# Fitting a minibinder to a pentatricopeptide repeat protein

How can a small helical protein cover a greasy patch that has charges along its rim? That is the problem posed by this target, a pentatricopeptide repeat-containing protein from rosids, or possibly one domain of it. Its site offers tryptophan, phenylalanine, leucine and methionine beside glutamate and arginine. Burying nonpolar surface is generally favorable, but taking water away from a charge is costly unless a partner replaces it.

Target sequence: MTSRNLITWTAMISALGLHGYAHEALGRFREMELWGFKPDRMAFIAVLTACRHGGLVREGMELFERMRRSYGVEPEMDHYHCVVDLLAKDGHSREAEKMIASMPFPPDAIIWRSFLAGCMRQGTAKDQPVGHNKFG

Starting binder sequence: MTKEERKEVHKKLVKAARTVRRLVAKYPDFATFPEALRETIVGVSEAPDIKEKNKLIKKLKKQLKEAEKELKKKEKQ

This is the structural model for those sequences.
């Protein structure tokens, strides 16, 4: 299969995520993997962005780890934007801090805004573990 | 920026993030922290080089320290 086919899969995943079909975007990503396409940085941006918009915390974190460990795709600032926002928005401030600590480069303003917004929400609701608050 | 400089900037920012999380957990009023702090954070991302980034990170640490000091005073009231 050619790189054009990976580009087509990535575009479909992005479109699904943009329109709020996060579970479907994730399903298309897993189908792409099953067909033997090796996701690149853009494919991971598409699926992590979909997870972020859909609040799919467990799924997004699993994909982030698979990106690093299974595919050897080094996360970039855009990937960290997605996972920090995903964690912070859902009340996982301690996990967001740990993610920031694991970055191989300094956080930018977007990371800070996501983290701070999450902390502000937690100021009324306390810290929560990943997957604890399903109605969040 | 060199690799070592990036590591040092990162360490300082992690410490700042930890301080923010601690202050929000301990002081409910910190959750409405001032706009000047946010402006300093945005400034770090826009800084052109390591020298300016470090200057702004130092300013950020000072802002957080002053905020904690003021919150401690308010707590005693």

The binder has 77 residues, so every residue numbered above 90 belongs to the target. Each design is made from the best one so far, called the working design, and compared with it. All structures and outcomes here are computed predictions, untested by experiment.

## Leu13Val, Val42Met and Ser45Leu

Leu13, in binder helix 1, rests against target Pro107 and Trp112. In helix 2, Val42 meets Ala109, and Ser45 meets Asp108 and Ala109. For predicted binding, is this design an upgrade or a downgrade?

Prediction: A large downgrade. The binder cannot be placed reliably on the target. Shortening residue 13 may uncover Trp112 while the larger side chains crowd Ala109, but these effects cannot be separated.

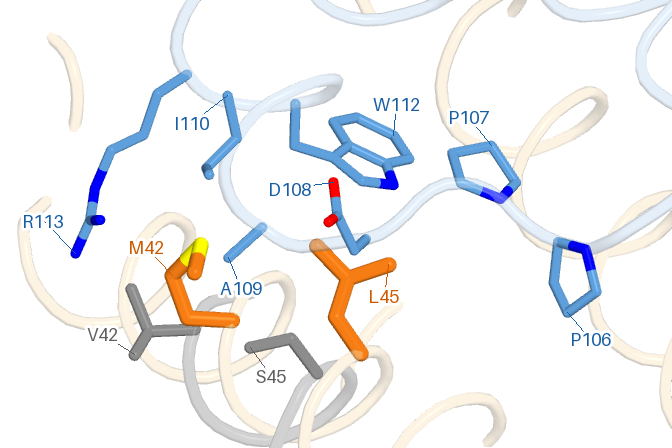
Ser45Leu and Val42Met are overlaid on the earlier pose near target Asp108, Ala109 and Trp112, with old side chains gray, new ones orange and target residues blue. Only one of the repeated predictions is pictured each time, with dashes for its possible hydrogen bonds; the text goes by what most predictions agree on, which may be fewer bonds.

## Val20Lys and Ala31Asp

Val20, in helix 1, sits against target Phe115 and Leu116, while Ala31 in helix 2 grazes Met120. Is the binder expected to attach better after these substitutions?

Prediction: No, much less well. No dependable bound arrangement emerges. Both substitutions bring charge to nonpolar surface, and burying lysine is a plausible cost, though neither is tried alone.

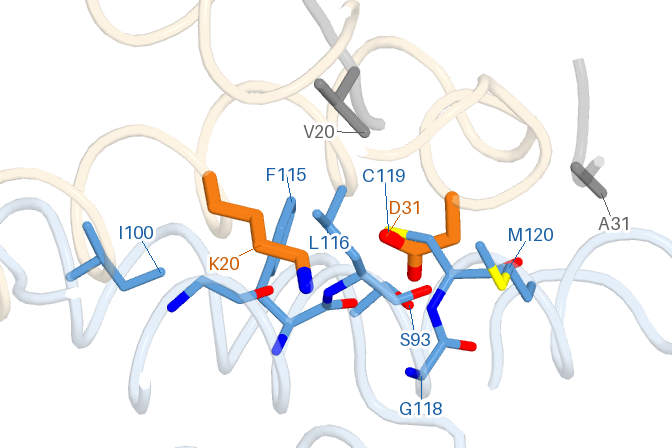
Val20Lys and Ala31Asp are overlaid on the earlier pose near target Phe115, Leu116 and Met120.

## Met1Leu and Arg21Asn

Met1, at the binder's tip, has no lasting target contact. Arg21, in helix 1, lies against Ser93 and the like-charged Arg94 and forms a salt bridge with Glu97. Is this pair neutral for predicted binding?

Prediction: No, it is strongly detrimental. The binder's placement becomes uncertain. Asparagine lacks arginine's reach and charge, making position 21 the likelier cause.

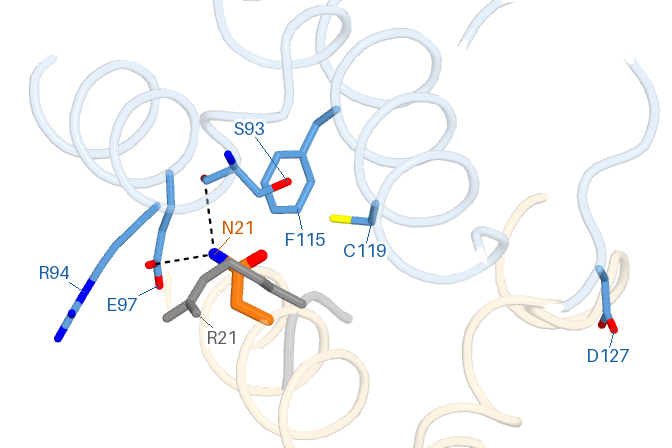
Arg21Asn is shown with target Ser93, Arg94 and Glu97.

## Arg18Leu

Arg18, in helix 1, also leans on target Glu97 and pairs with its charge. Is the leucine design an upgrade or a downgrade in modelled binding?

Prediction: A large downgrade. No convincing complex forms. Leucine suits a helix but cannot make a salt bridge, so this lone substitution suggests that Glu97 needs Arg18 even with Arg21 present.

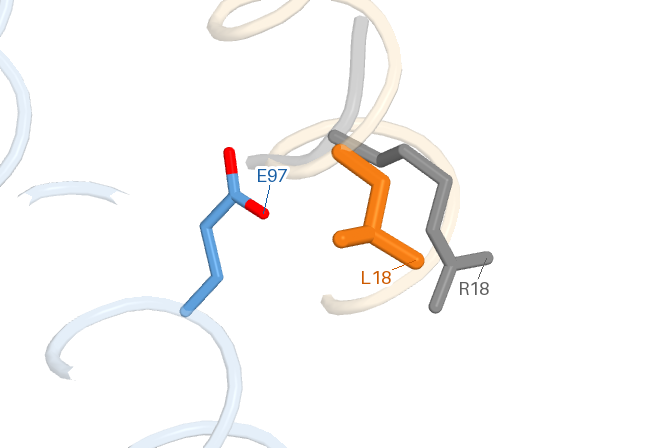
Arg18Leu is shown beside target Glu97.

## Leu13Phe and Val24Gln

Binder Leu13 contacts target Pro107 and Trp112, and Val24, farther along helix 1, contacts Cys119. Is this design predicted to attach better?

Prediction: No, far less well. Its position on the target is unresolved. A rigid phenyl ring may fit poorly beside Trp112, and glutamine brings a polar amide to a nonpolar contact.

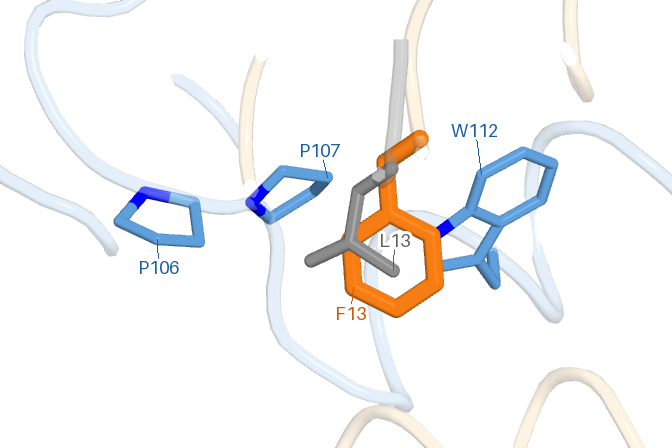
Leu13Phe is shown with target Pro106, Pro107 and Trp112.

## Val24Gln

Here only Val24, the neighbor of target Cys119, changes. Is this substitution neutral as far as computed binding goes?

Prediction: No, it is detrimental. Again there is no reliable placement. A compact nonpolar side chain seems preferable here, and the milder loss suggests that Leu13Phe adds harm of its own in the previous design. The starting binder remains the working design.

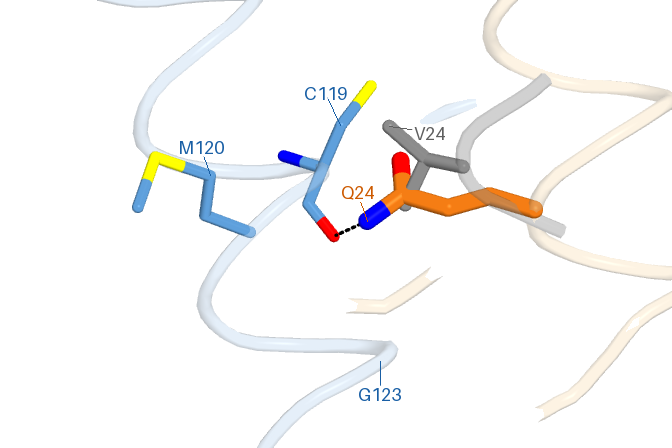
Val24Gln is shown with target Cys119, Met120 and Gly123.

## Arg38Ala

Arg38, in helix 2, only brushes target Met120. For predicted binding, is alanine an upgrade or a downgrade?

Prediction: An upgrade, and Arg38Ala enters the working design. Ala38 lightly touches Leu116, while binder His10 loses contact with Phe105 and Pro106, and Leu13 with Pro107. These contacts do not explain the gain. Removing a long, charged side chain from a nonpolar neighborhood may help.

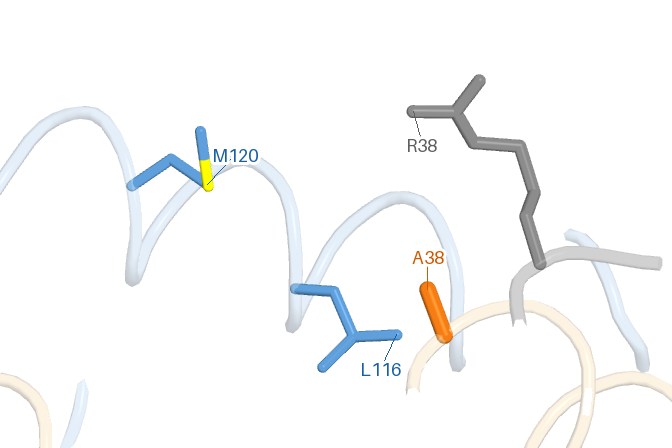
Arg38Ala is shown with target Leu116 and Met120.

## Arg21Glu and Ser45Met

Binder Arg21 still meets target Ser93 and Arg94 and bridges to Glu97. Ser45 now skims Pro107, Asp108, Ala109 and Trp112. Is attachment expected to improve with these substitutions?

Prediction: No, it is much poorer. The complex is no longer well defined. Glutamate could complement Arg94, but it would also repel Glu97, which may matter more. The bulkier Met45 could contribute too.

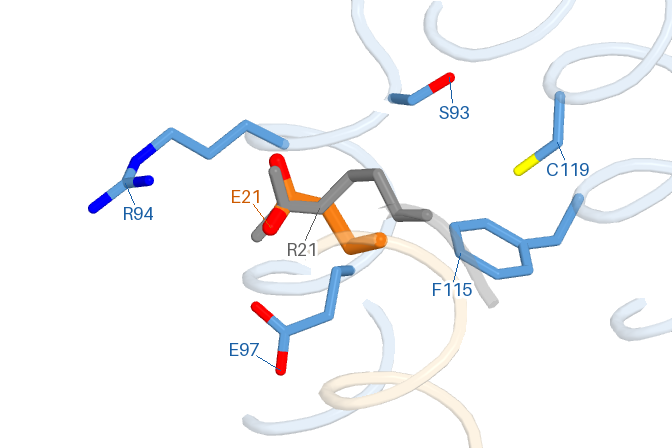
Arg21Glu is shown with target Ser93, Arg94 and Glu97.

## Val14Ile and Glu46Met

Val14, in helix 1, nestles against target Ile100 and Ala101. Glu46, in helix 2, just reaches Ala109. Is this pair neutral for modelled binding?

Prediction: No, it is detrimental. Ile14 keeps its partners and adds Trp112, Met46 remains marginal, and Ala38 settles against Leu116. However, binder His10 loses its hydrogen bond to the Ile100 backbone, and Val42 loses its packing against Ala109. Extra bulk at position 14 may shift the helix, trading a precise polar interaction for less useful packing.

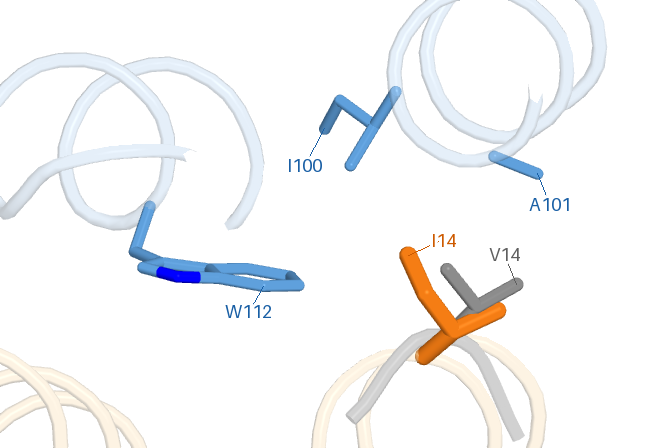
Val14Ile is shown with target Ile100, Ala101 and Trp112.

## Leu13Asp, Ala17Phe and Ile41Leu

All three original residues touch target Trp112. Ala17, in helix 1, also meets Phe115, and Ile41, in helix 2, meets Leu116. Is this design a predicted upgrade or downgrade?

Prediction: A large downgrade. No trustworthy binding position is found. A buried charge, a much larger ring and altered branching could each disturb the fit around Trp112.

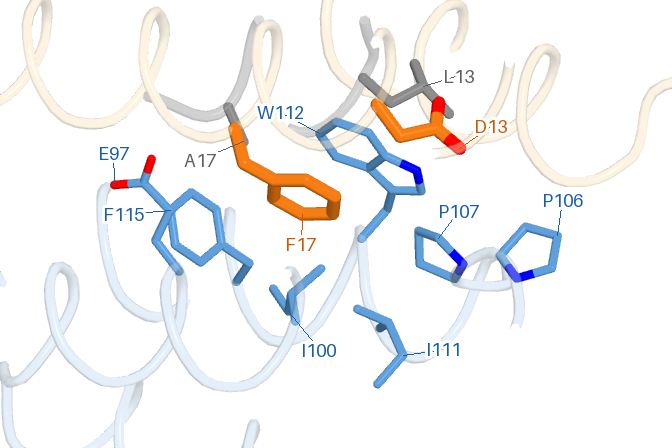
Ala17Phe and Leu13Asp are shown with target Pro107, Trp112 and Phe115.

## Ala17Gly, Pro34Phe and Lys76Ala

Binder Ala17 lies against target Trp112 and Phe115. Neither Pro34 in helix 2 nor Lys76 in helix 3 touches the target consistently. Is this design expected to attach better?

Prediction: Yes, it attaches better, and all three substitutions are carried forward. Gly17 only grazes the two rings, Phe34 rests on Met120, and Ala76 stays off the interface. Binder Arg6 gains Pro106, Arg21 gains Cys119, Val24 moves from Cys119 to Met120, and Val42 loses Ala109. Aromatic rings pair well with methionine, so Phe34 is a plausible contributor, but its effect is not isolated.

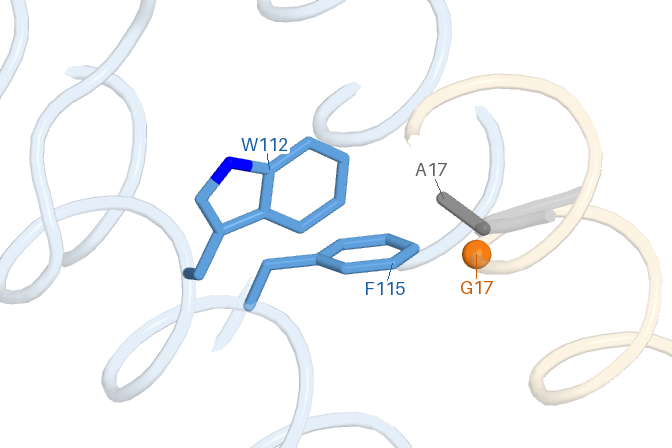
Ala17Gly is shown with target Trp112 and Phe115.

## Gly17Trp, Ala38Leu and Ile41Tyr

Binder Gly17 sits lightly by target Trp112 and Phe115, Ala38 now presses on Leu116, and Ile41 spans Trp112 and Leu116. Is enlarging all three neutral for predicted binding?

Prediction: No, it is strongly detrimental. The binder has no clear seat on the target. Nonpolar surface helps only where it fits, and together these side chains probably overfill the space.

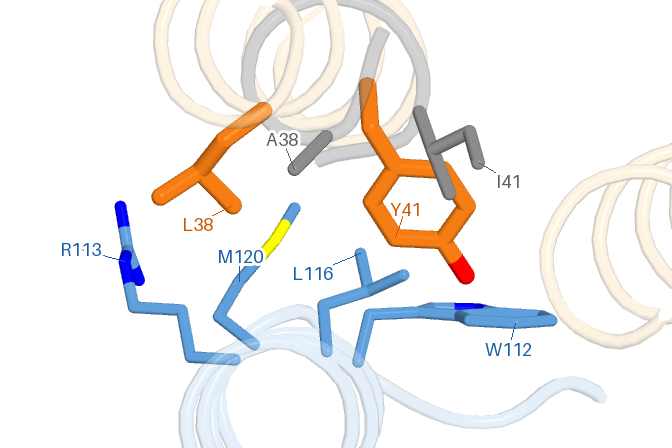
Ile41Tyr and Ala38Leu are overlaid on the earlier pose near target Trp112, Arg113, Leu116 and Met120.

## Arg6Gln and Leu37Ala

Arg6, early in helix 1, touches target Pro106. Leu37, in helix 2, has no regular target partner. For computed binding, is this design an upgrade or a downgrade?

Prediction: An upgrade, and both substitutions join the working design. Gln6 keeps the Pro106 contact and Ala37 makes none, so the contacts leave the gain unexplained. Proline offers no charge for arginine to pair with, which may favor a neutral neighbor, but either substitution could be responsible.

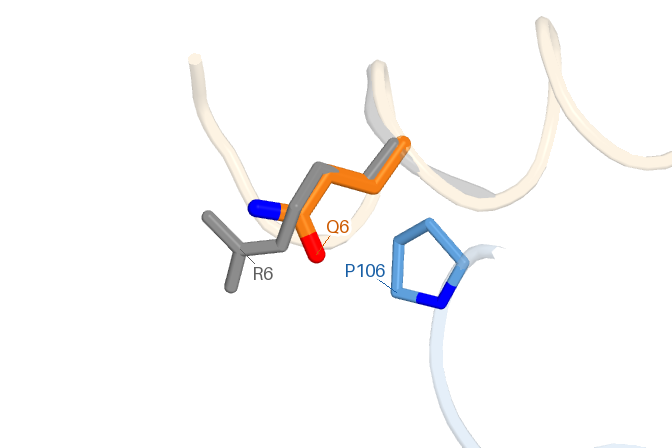
Arg6Gln is shown beside target Pro106.

## Leu71Ala

Leu71 lies in binder helix 3, outside the interface. Is attachment predicted to improve with alanine there?

Prediction: No, it is about as before, and the working design keeps leucine. Ala71 also stays clear of the target. Gln6 loses its packing against Pro106, and Arg21 against Glu97 and Phe115, suggesting that some contacts can loosen at little cost.

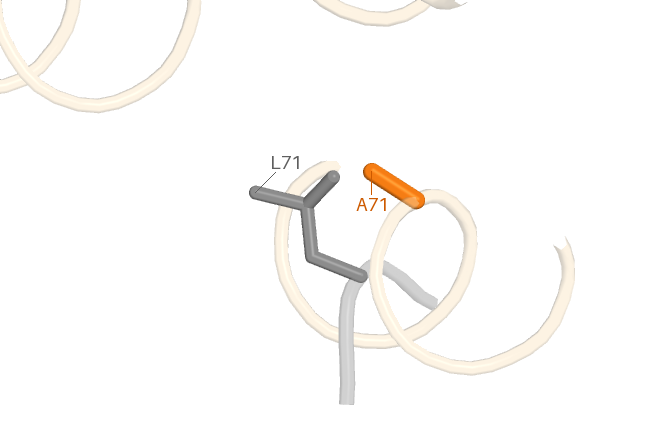
Leu71Ala is shown with no target residue near enough to draw.

## Val14Pro

In the working design, Val14 touches target Ala101 from the middle of helix 1. Is proline a neutral substitution for predicted binding?

Prediction: No, it is strongly detrimental. Pro14 meets Trp112 instead, and Ser45 gains Ala109. His10 loses both its packing and its hydrogen bond with Ile100, and Gln6 leaves Pro106. Proline lacks the backbone hydrogen that helices rely on, so it probably distorts this stretch.

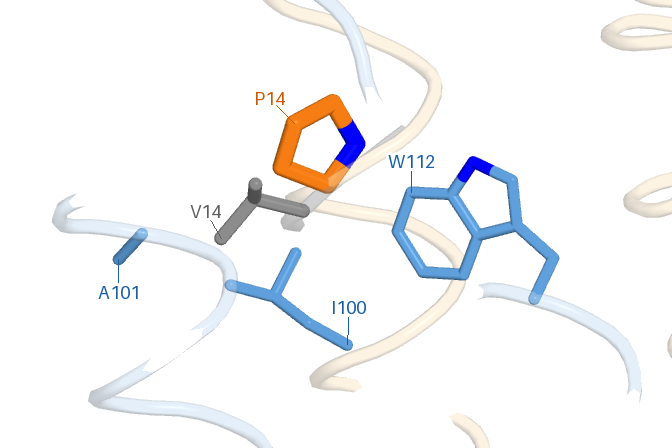
Val14Pro is shown with target Ile100, Ala101 and Trp112.

## Gln6Asn

Binder Gln6 lies against target Pro106, and asparagine carries the same amide on a shorter chain. Is this a predicted upgrade or downgrade?

Prediction: Neither; it is a sideways move, and Gln6 stays. Asn6 still reaches Pro106, so exact length seems unimportant at this edge of the site.

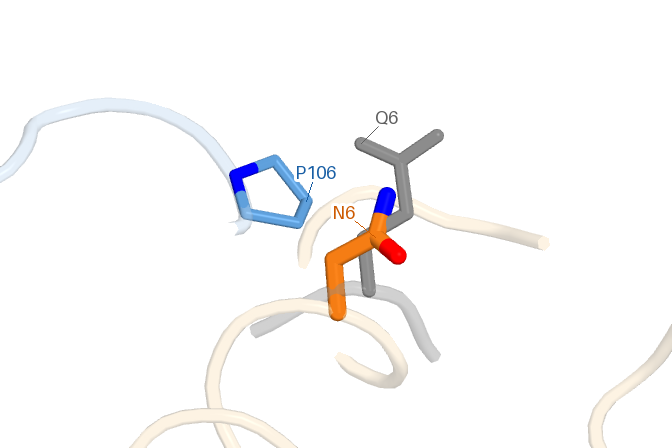
Gln6Asn is shown beside target Pro106.

## Val42Lys

Val42, in helix 2, now rests against target Trp112 and Arg113. Is the binder expected to attach better with lysine there?

Prediction: No, far less well. Lys42 gives up both partners and merely brushes Ala109. Helix 1 shifts too: His10 and Val14 gain Trp112, Val14 trades Ala101 for Glu97, Arg21 leaves Ser93, and the hydrogen bond from His10 to Ile100 disappears. Repulsion from Arg113 and the cost of burying a charge probably unseat the binder.

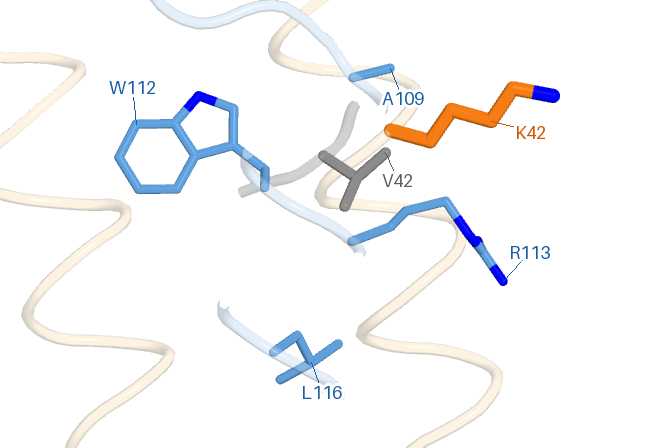
Val42Lys is shown with target Ala109, Trp112, Arg113 and Leu116.

## Gly17Ala

Binder Gly17 makes only glancing contact with target Trp112 and Phe115. Is restoring the original alanine neutral for modelled binding?

Prediction: Yes, neutral, and the working design keeps glycine. Ala17 fits against both rings, while Val20 loses Leu116. Either small residue appears acceptable, which suggests that the earlier gain from Ala17Gly, Pro34Phe and Lys76Ala owes little to glycine.

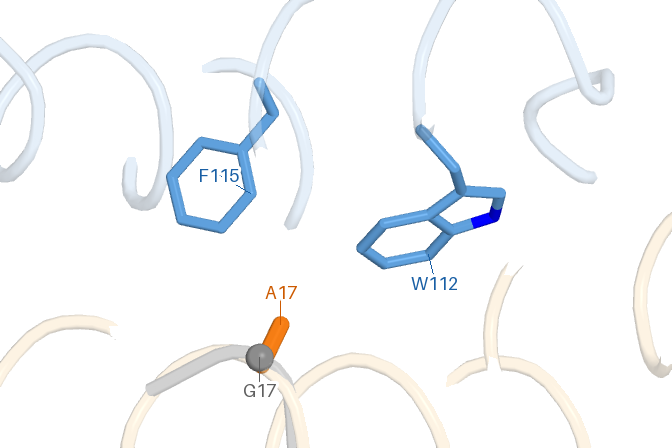
Gly17Ala is shown with target Trp112 and Phe115.

## The final design and what the target favors

The best design overall carries Arg6Gln, Ala17Gly, Pro34Phe, Leu37Ala, Arg38Ala and Lys76Ala. It is predicted to bind far better than the starting binder, with a confidently modelled interface.

Final binder sequence: MTKEEQKEVHKKLVKAGRTVRRLVAKYPDFATFFEAAAETIVGVSEAPDIKEKNKLIKKLKKQLKEAEKELKKKEAQ

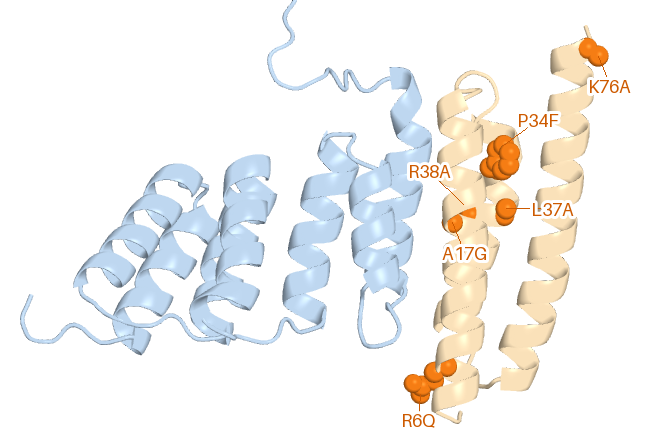
The whole final complex is shown with the target pale blue, the binder pale orange and side chains that differ from the start as orange spheres.

The predictions favor a closely fitted nonpolar center built from binder helices 1 and 2. Leu13, Ile41 and Val42 surround target Trp112, while Val20, Ala38 and Ile41 cover Leu116, and Val24 meets Met120. Moderate aliphatic side chains suit this surface, with a small residue at 38 and glycine or alanine at 17. Phe34 is retained, although its Met120 contact does not persist in the final complex.

Around that center, the predictions favor specific polar partners. Binder Arg18 and Arg21 pair with target Glu97, Glu46 pairs with Arg113, and His10 hydrogen-bonds to the Ile100 backbone, with Val14 nearby on Ala101. Each design seen to lose that hydrogen bond fares worse. Position 6 accepts either glutamine or asparagine.

The changes to avoid, by these predictions, are removing the positive charges beside Glu97, putting proline in the middle of helix 1, placing lysine beside Arg113, and bringing charge, polar groups or large rings into the nonpolar center. The warning about rings is the least certain, because it rests on designs with several substitutions at once.